Side-chain replacements in a nanobody designed against the thioesterase YigI

The starting design was a 116-residue nanobody (VHH) set against a patch of β-strands and adjoining loops on YigI, a medium/long-chain acyl-CoA thioesterase from Pseudomonadota. All structures and binding effects described here were predicted by computation, not measured. Residues are numbered sequentially along each chain, not by an antibody scheme.

Target sequence: MTEASKEEKLREWLATGPFQEFLGLELISSDLEKKELVLRLPYKPEFERLPDTGQIHGGVTSALIDVAGDFALIMSLERPIPTINLRIDYLSMGVNTDLIATSRVVRAGRSIGVVDVTVTDESEKIIAVGRGCYSTLDR

Starting nanobody sequence: QVQLQESGGGLVQAGGSLRLSCAASGNTDGIRIAGWYRQAPGKEREFVAGIFRDYTLYADSVKGRFTISRDNAKNTVYLQMNSLKPEDTAVYYCAALDIIEREQYWGQGTQVTVSS

Here is the predicted structure of the unmutated complex.
């Protein structure tokens, strides 16, 4: 399967999930060889933590990290996998901005996958960093 | 460690063009995100353009006039600046973000001066 064909399947998968559709996530790029992924989260008013502040709720940032980590592994596994845990450090407030998540698979084991995710705003300021651990067991 | 070196700055007349280069050296394995910033005298440093692999972003003030690009073989990021205006006068800084080391690196800057 070509890299372009795998990228198209990722876009389709990303678009069909009700939660991903609610978030409005967009696949920006993928690199199958390096096991890296870039997602964009377009800003919505519903994401703000306080009315009329444009301050993005930490839960929204967490959701972006979880999906970006998950899909970085799905790109090669081509099947759904569940999250085991996430560790997230919220470093800066995202304000009136889209968020961009860049994920990199650290380990793709037989039972456990580990993915690092970096989230920036539209000026490349780091908003959050996270590490996701996912079950890669083939059931 | 990553070292960034800008080049291509100089004096140019309004309406002219310049191409800035940012060459990265050292351990560049984790560099995935790069960008250009600028700082005019007495002002804060501001974002100009950024690149995440093939995805590009531009500040509103330069959109349509500036183009960021990357040559992975040369570990170099470029900023093509067209239709230059006096308000584009600034020191231009290259920045790169290493997603493995989770570190941001900066160049020393290159002066761009646009005369009317």
């Amino acid at each position: 399967m070509t890299e372009a064909s795998k990228e198209e399947k990722l876009r389709e998968w990303l678009a069909t999930g009700p939660f991903q559709e609610f978030l409005g996530l967009e696949l920006i790029s993928s690199d199958l060889e390096k096991k890296e992924l870039v997602l964009r989260l377009p800003y919505k008013p519903e994401f703000e933590r306080l009315p009329d502040t444009g301050q993005i709720h930490g839960g929204v940032t967490s959701a972006l990290i979880d999906v970006a980590g998950d899909f970085a592994l799905i790109m090669s596994l081509e099947r759904p996998i569940p999250t085991i845990n996430l560790r997230i450090d919220y470093l800066s407030m995202g304000v009136n901005t889209d968020l961009i998540a860049t994920s990199r698979v650290v380990r793709a084991g037989r039972s456990i996958g580990v993915v690092d995710v970096t989230v920036t705003d539209e000026s490349e300021k780091i908003i959050a960093v996270g590490r996701g651990c996912y079950s890669t067991l083939d059931r | 460690q990553v070292q960034l070196q800008e080049s291509g700055g100089g004096l140019v007349q309004a309406g002219g063009s310049l191409r800035l280069s940012c060459a990265a050296s050292g351990n560049t394995d984790g560099i995935r995100i790069a960008g250009w910033y600028r700082q005019a005298p007495g002002k804060e440093r501001e974002f100009v353009a950024g690149i995440f692999r093939d995805y590009t972003l531009y500040a509103d003030s330069v959109k349509g006039r500036f183009t960021i690009s990357r040559d992975n073989a040369k570990n170099t990021v470029y900023l093509q600046m067209n239709s230059l205006k006096p308000e584009d006068t600034a020191v231009y800084y290259c920045a790169a973000l290493d997603i493995i080391e989770r570190e941001q690196y900066w160049g020393q800057g290159t002066q761009v001066t646009v005369s009317s």

In the starting model, the nanobody's I33, Y37, F47, I51, F52 and L57 gathered around the target loop from E122 to E124. CDR2 also reached the target's I28, D31 and I100, while R32 of CDR1 formed a salt bridge with target E36. CDR3 lay across target T102, R104, D116, I126 and V129. Each step below altered the best design so far, called the incumbent, and was compared with it.

1. The first replacement was I99P in CDR3, where the isoleucine rested against the target's T102 and R104. Predicted affinity decreased sharply, and the starting design remained the incumbent. The variant could not be placed on the target with confidence, so its contacts are unknown. Proline offers a shorter nonpolar surface and restricts the backbone, either of which may have spoiled the fit of the loop.

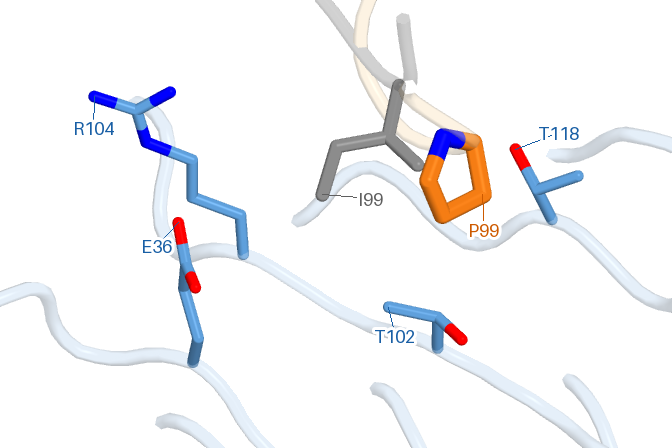
I99P beside target E36, T102, R104 and T118, with the old side chain gray, the new one orange and target residues blue, as in all the close-ups. In every panel, a dashed line is a polar contact in that particular model; only those that persist from model to model count as bonds in the text.

2. Y55I exchanged a CDR2 tyrosine that lay against target I28. Predicted binding was greatly reduced, and the tyrosine was kept. No reliable binding geometry emerged. Isoleucine would seem a natural partner for another isoleucine, so the result suggests that the reach, flat ring or hydroxyl of tyrosine mattered more than nonpolar character alone.

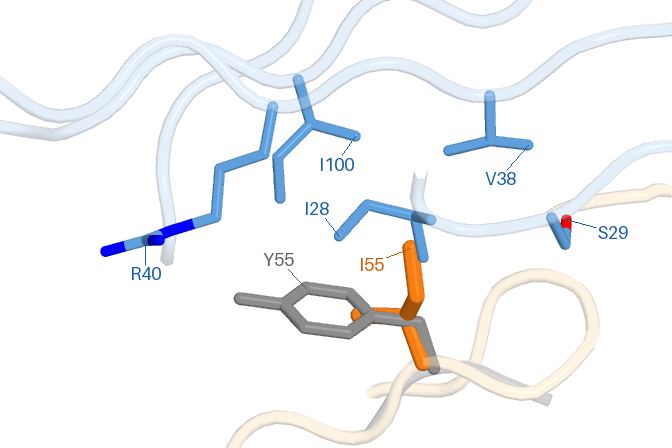
Y55I, overlaid on the earlier design's pose, with target I28, S29, V38, R40 and I100.

3. I33K/L57F altered two residues flanking the target loop: I33 of CDR1 touched target E124, and L57 of CDR2 touched target E122. The pair was expected to hurt badly and was dropped. The model left the variant's position uncertain. A lysine near a glutamate looks attractive, but it may have put charge where a snug nonpolar side chain was needed, and phenylalanine may have been too bulky. Their effects could not be separated.

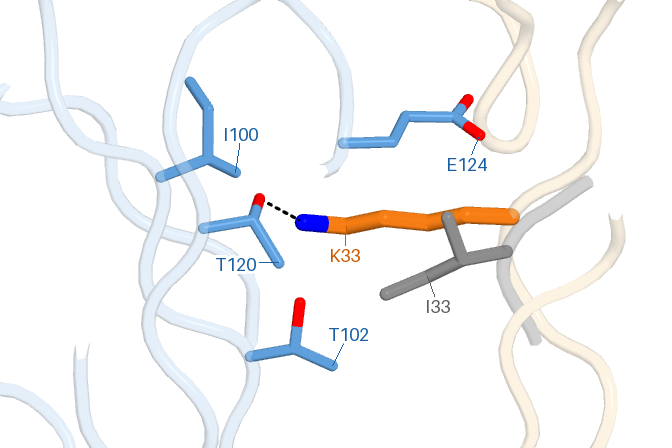
I33K with target I100, T102, T120 and E124.

4. R32Y/I100L combined replacements in CDR1 and CDR3. The nanobody's R32 had paired with target E36, despite the like charge of target K34 nearby, and its I100 had leaned on target R104. Predicted affinity fell steeply, and neither replacement was retained. With no dependable model of the complex, the cause is open. Tyrosine cannot form the salt bridge, which is a plausible explanation, but the altered branching of leucine may also have contributed.

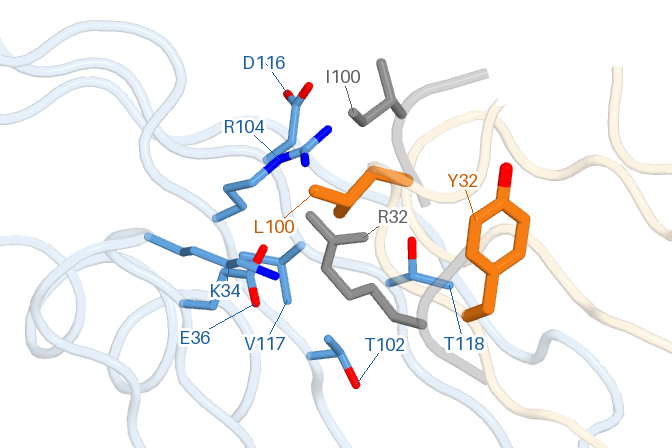
R32Y/I100L with target K34, E36, T102, R104, D116, V117 and T118.

5. G50E added a side chain at a CDR2 glycine that only grazed target E124. The incumbent stood, as predicted binding was much reduced. The variant found no well-defined placement. The new glutamate would probably have crowded the target loop while bringing a negative charge close to that of E124.

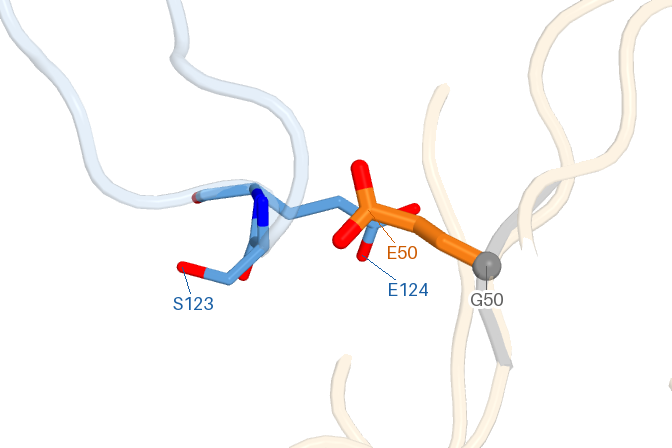
G50E, overlaid on the earlier design's pose, with target S123 and E124.

6. R102H replaced a CDR3 arginine that formed a salt bridge with target D116, lay against target V129 and hydrogen-bonded to the backbone of target G130. Predicted binding was essentially unchanged, and the incumbent was kept. Histidine preserved only the V129 contact, while the nanobody's I99 shifted from target T102 and R104 to T118. The arginine's polar interactions therefore seemed to add little net benefit, perhaps because water competes well for them, or because the shift of I99 compensated.

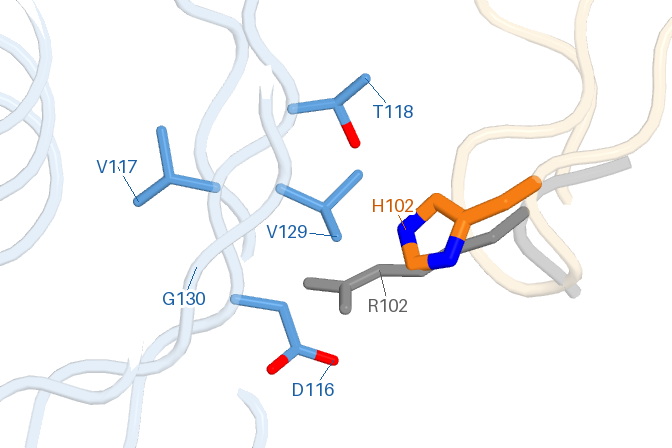
R102H with target D116, V117, T118, V129 and G130.

7. F52K put lysine in place of a CDR2 phenylalanine that touched the target's I100 and E124. This was expected to hurt severely, and it was not carried forward. No trustworthy arrangement of the two chains was obtained. Although lysine might have paired with E124, the likely difficulty was the cost of partly burying a charge beside the target's nonpolar I100.

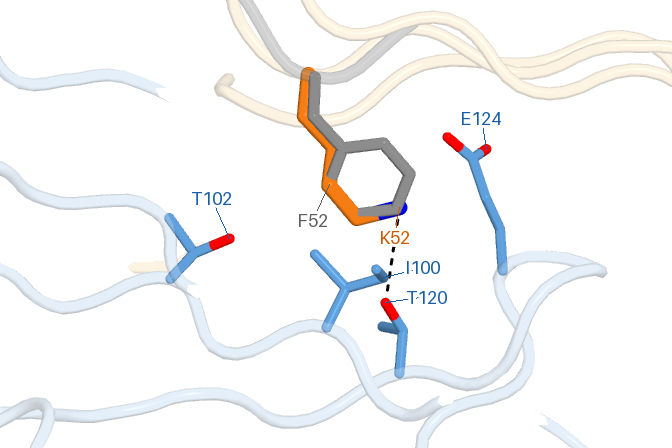
F52K with target I100, T102, T120 and E124.

8. A34N enlarged a CDR1 alanine that made only marginal contact with target E124. Predicted affinity decreased greatly, so alanine stayed. The complex was too uncertain to read contacts from. This position may have had little room for a larger, polar side chain, either against the target loop or within the nanobody itself.

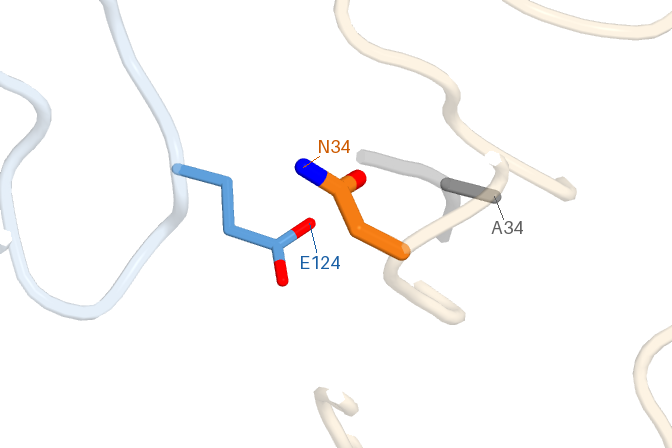
A34N with target E124.

9. I51V shortened a CDR2 residue whose backbone hydrogen-bonded to target E124. Predicted binding was reduced, and the replacement was set aside. Valine kept the hydrogen bond; elsewhere, the nanobody's R53 gained a salt bridge with target E36 and its I99 lost contact with target R104. These contacts do not clearly explain the decline. The missing carbon may have weakened the internal support of CDR2.

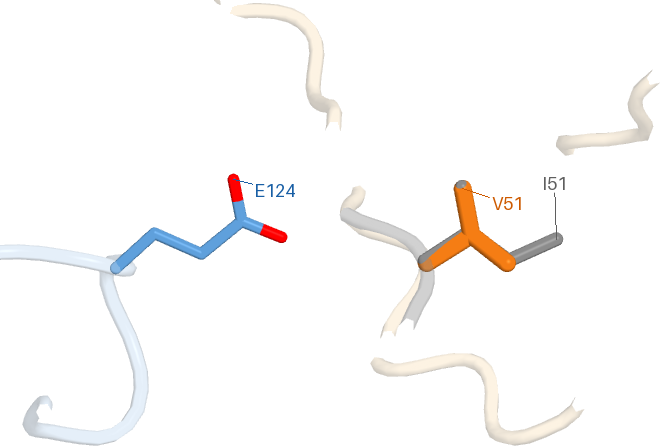
I51V with target E124.

10. L57Y returned to the CDR2 leucine beside target E122, this time with no other replacement. A large decrease in predicted affinity followed, leaving the starting design as incumbent. The variant's location on the target was unresolved. Together with step 3, which included phenylalanine here, this suggests that an aromatic ring fitted poorly against the loop, although only tyrosine was tested alone.

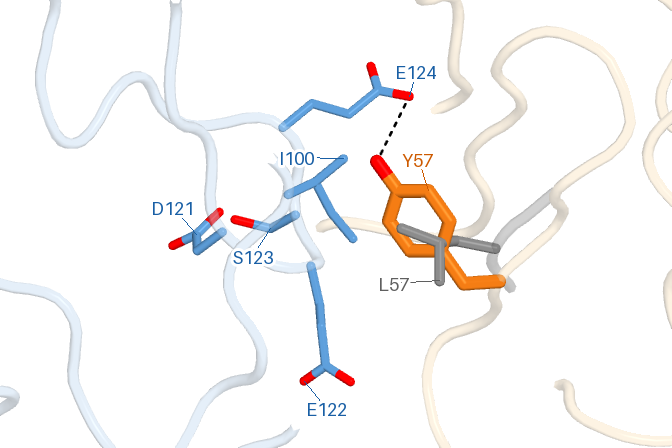
L57Y with target I100, D121, E122, S123 and E124.

11. F52V placed a small, branched side chain where the CDR2 phenylalanine met the target's I100 and E124. Predicted binding was greatly improved, and the variant became the incumbent. Valine kept the contact with target I100, gave up E124 and reached V38. The neighbouring nanobody residue R53 gained a salt bridge with target E36 and a contact with V38 while lying less closely against D31, and the nanobody's I99 eased away from target T102 and R104. Removing the ring probably let CDR2 settle onto the nonpolar patch formed by target V38 and I100. Set beside the lysine of step 7, the result pointed to a site that suited a compact, uncharged residue.

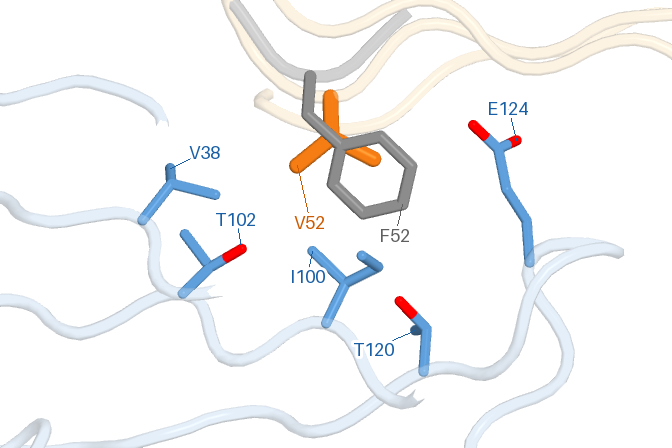
F52V with target V38, I100, T102, T120 and E124.

12. I99Q was made in the F52V background, where the CDR3 isoleucine only brushed the target's T102, R104 and T118. It was expected to hurt substantially and was discarded. The model could not settle on a bound arrangement. Such light contacts do not account for so large a loss. Since proline had also fared poorly, isoleucine may have helped to shape CDR3 or to shield the strand surface from water.

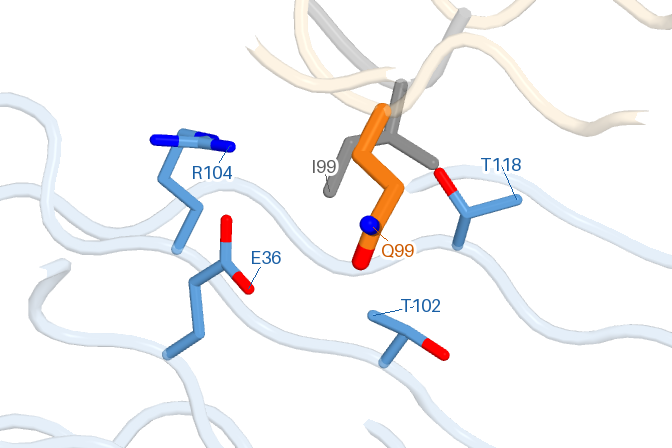
I99Q with target E36, T102, R104 and T118.

13. L97I changed the branching of a CDR3 leucine that rested on target I126. Predicted affinity increased, making F52V/L97I the incumbent. Isoleucine held the same contact, while the nanobody's R53 again lay closely against target D31 and its I99 against target T102. The benefit may have come from a small adjustment in how the loops sat, since position 97 itself gained no new partner.

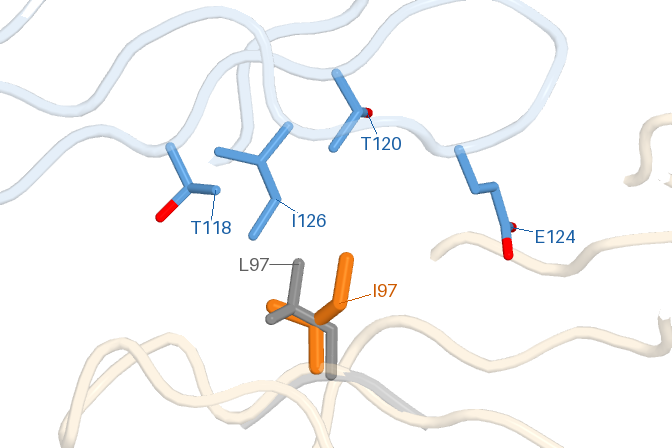
L97I with target T118, T120, E124 and I126.

14. G35P/Y55R replaced a CDR1 glycine at the fringe of target E124 and the CDR2 tyrosine, which by then touched the target's I28 and I100. Predicted binding was sharply reduced, and the incumbent was retained. No credible complex was produced. Proline may have distorted the nanobody's backbone, and arginine would have brought a positive charge to a nonpolar patch near target R40. Either could have been responsible, though step 2 had already shown position 55 to be sensitive.

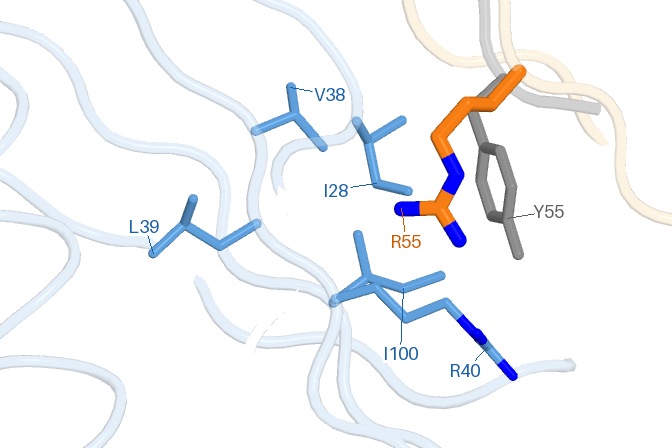
Y55R, overlaid on the earlier design's pose, with target I28, V38, L39, R40 and I100.

15. R53Y/I97Y introduced two tyrosines. In CDR2, R53 had formed salt bridges with target D31 and E36 and touched V38; in CDR3, I97 had touched target I126. The pair was expected to help, and it joined F52V in the new incumbent. Y53 lay across target S29, D31 and V38 and hydrogen-bonded to D31 and E36. Y97 kept target I126 and extended to T118, and the nanobody's I99 moved from target T102 to R104. The rings probably covered more of the strand surface, with hydrogen bonds standing in for the salt bridges, but neither tyrosine could be credited alone.

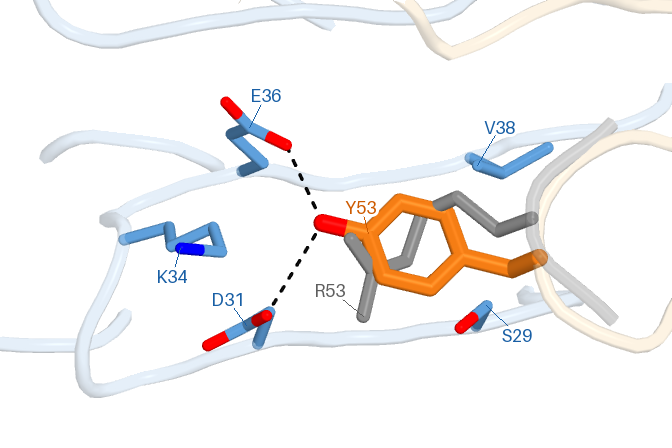
R53Y with target S29, D31, K34, E36 and V38.

16. R32H exchanged the CDR1 arginine that still formed a salt bridge with target E36, close to target K34. Predicted affinity decreased steeply, and arginine was kept. The variant's binding mode could not be established. Histidine is shorter and mostly neutral, so it probably could not sustain the pairing with E36. This agreed with step 4 and contrasted with step 6, where the same exchange at another salt bridge had been tolerated.

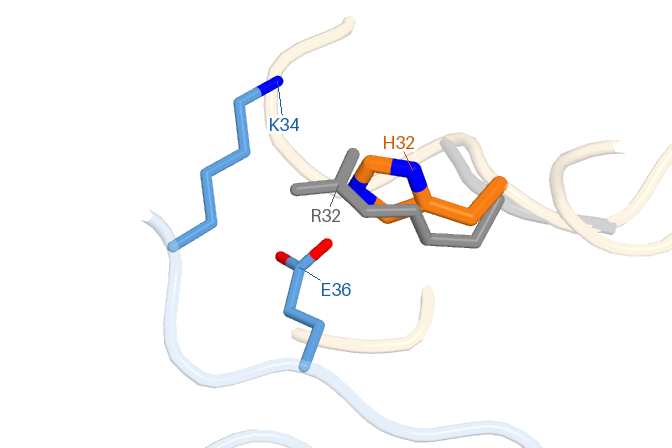
R32H with target K34 and E36.

17. Y53A/Y97L removed the ring of Y53, which engaged target S29, D31, E36 and V38, and that of Y97, which spanned target T118 and I126. Predicted binding was reduced, so the incumbent stayed. A53 made no hydrogen bonds and only skimmed target S29 and V38. L97 kept target I126 but not T118, and the nanobody's I99 lost target R104. The smaller contact surface was the likely cause, although the share of each position remained unknown.

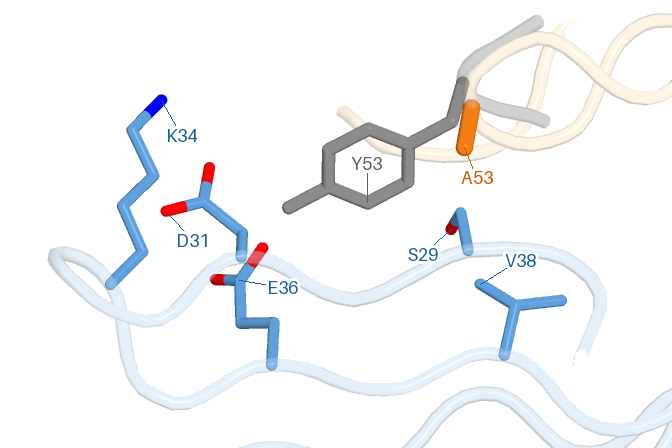
Y53A with target S29, D31, K34, E36 and V38.

The best design overall was that of step 15, carrying F52V/R53Y/L97Y relative to the start. Its predicted binding was greatly improved over that of the starting design, and its interface was modelled with confidence. In that model, V52 rested on target V38, and Y55 hydrogen-bonded to target R40 as well as touching target I28 and I100.

Final nanobody sequence: QVQLQESGGGLVQAGGSLRLSCAASGNTDGIRIAGWYRQAPGKEREFVAGIVYDYTLYADSVKGRFTISRDNAKNTVYLQMNSLKPEDTAVYYCAAYDIIEREQYWGQGTQVTVSS

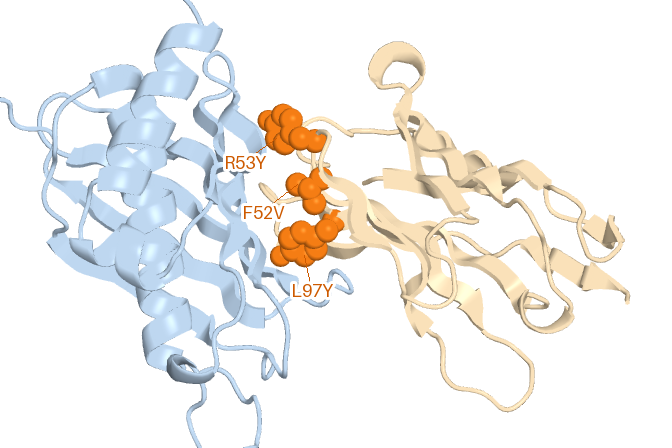
The whole final complex, with the target pale blue, the nanobody pale orange and the side chains that differ from the start as orange spheres.

Taken together, the predictions favored a binder that covered the target's strands with well-fitted, mostly uncharged side chains. In CDR2, this meant a compact nonpolar residue at 52 against target V38 and tyrosine at 55 over target I28 and I100. Tyrosines at 53 and 97 were favored as a pair, the first bonding to target D31 and E36 and the second covering target T118 and I126. Isoleucine was preferred at 99, near target R104. Among the charged positions, arginine at 32 opposite target E36 appeared important, whereas the salt bridge from 102 to target D116 appeared dispensable.

Around the target's E122 to E124 loop, the predictions favored keeping the original fit: small residues at 34 and 50, isoleucine at 51 and leucine at 57, with I33, G35, Y37 and F47 also present in the best design. They argued against charge at 50 or 52, a larger polar residue at 34, tyrosine at 57, loss of the ring at 55, and proline or glutamine at 99.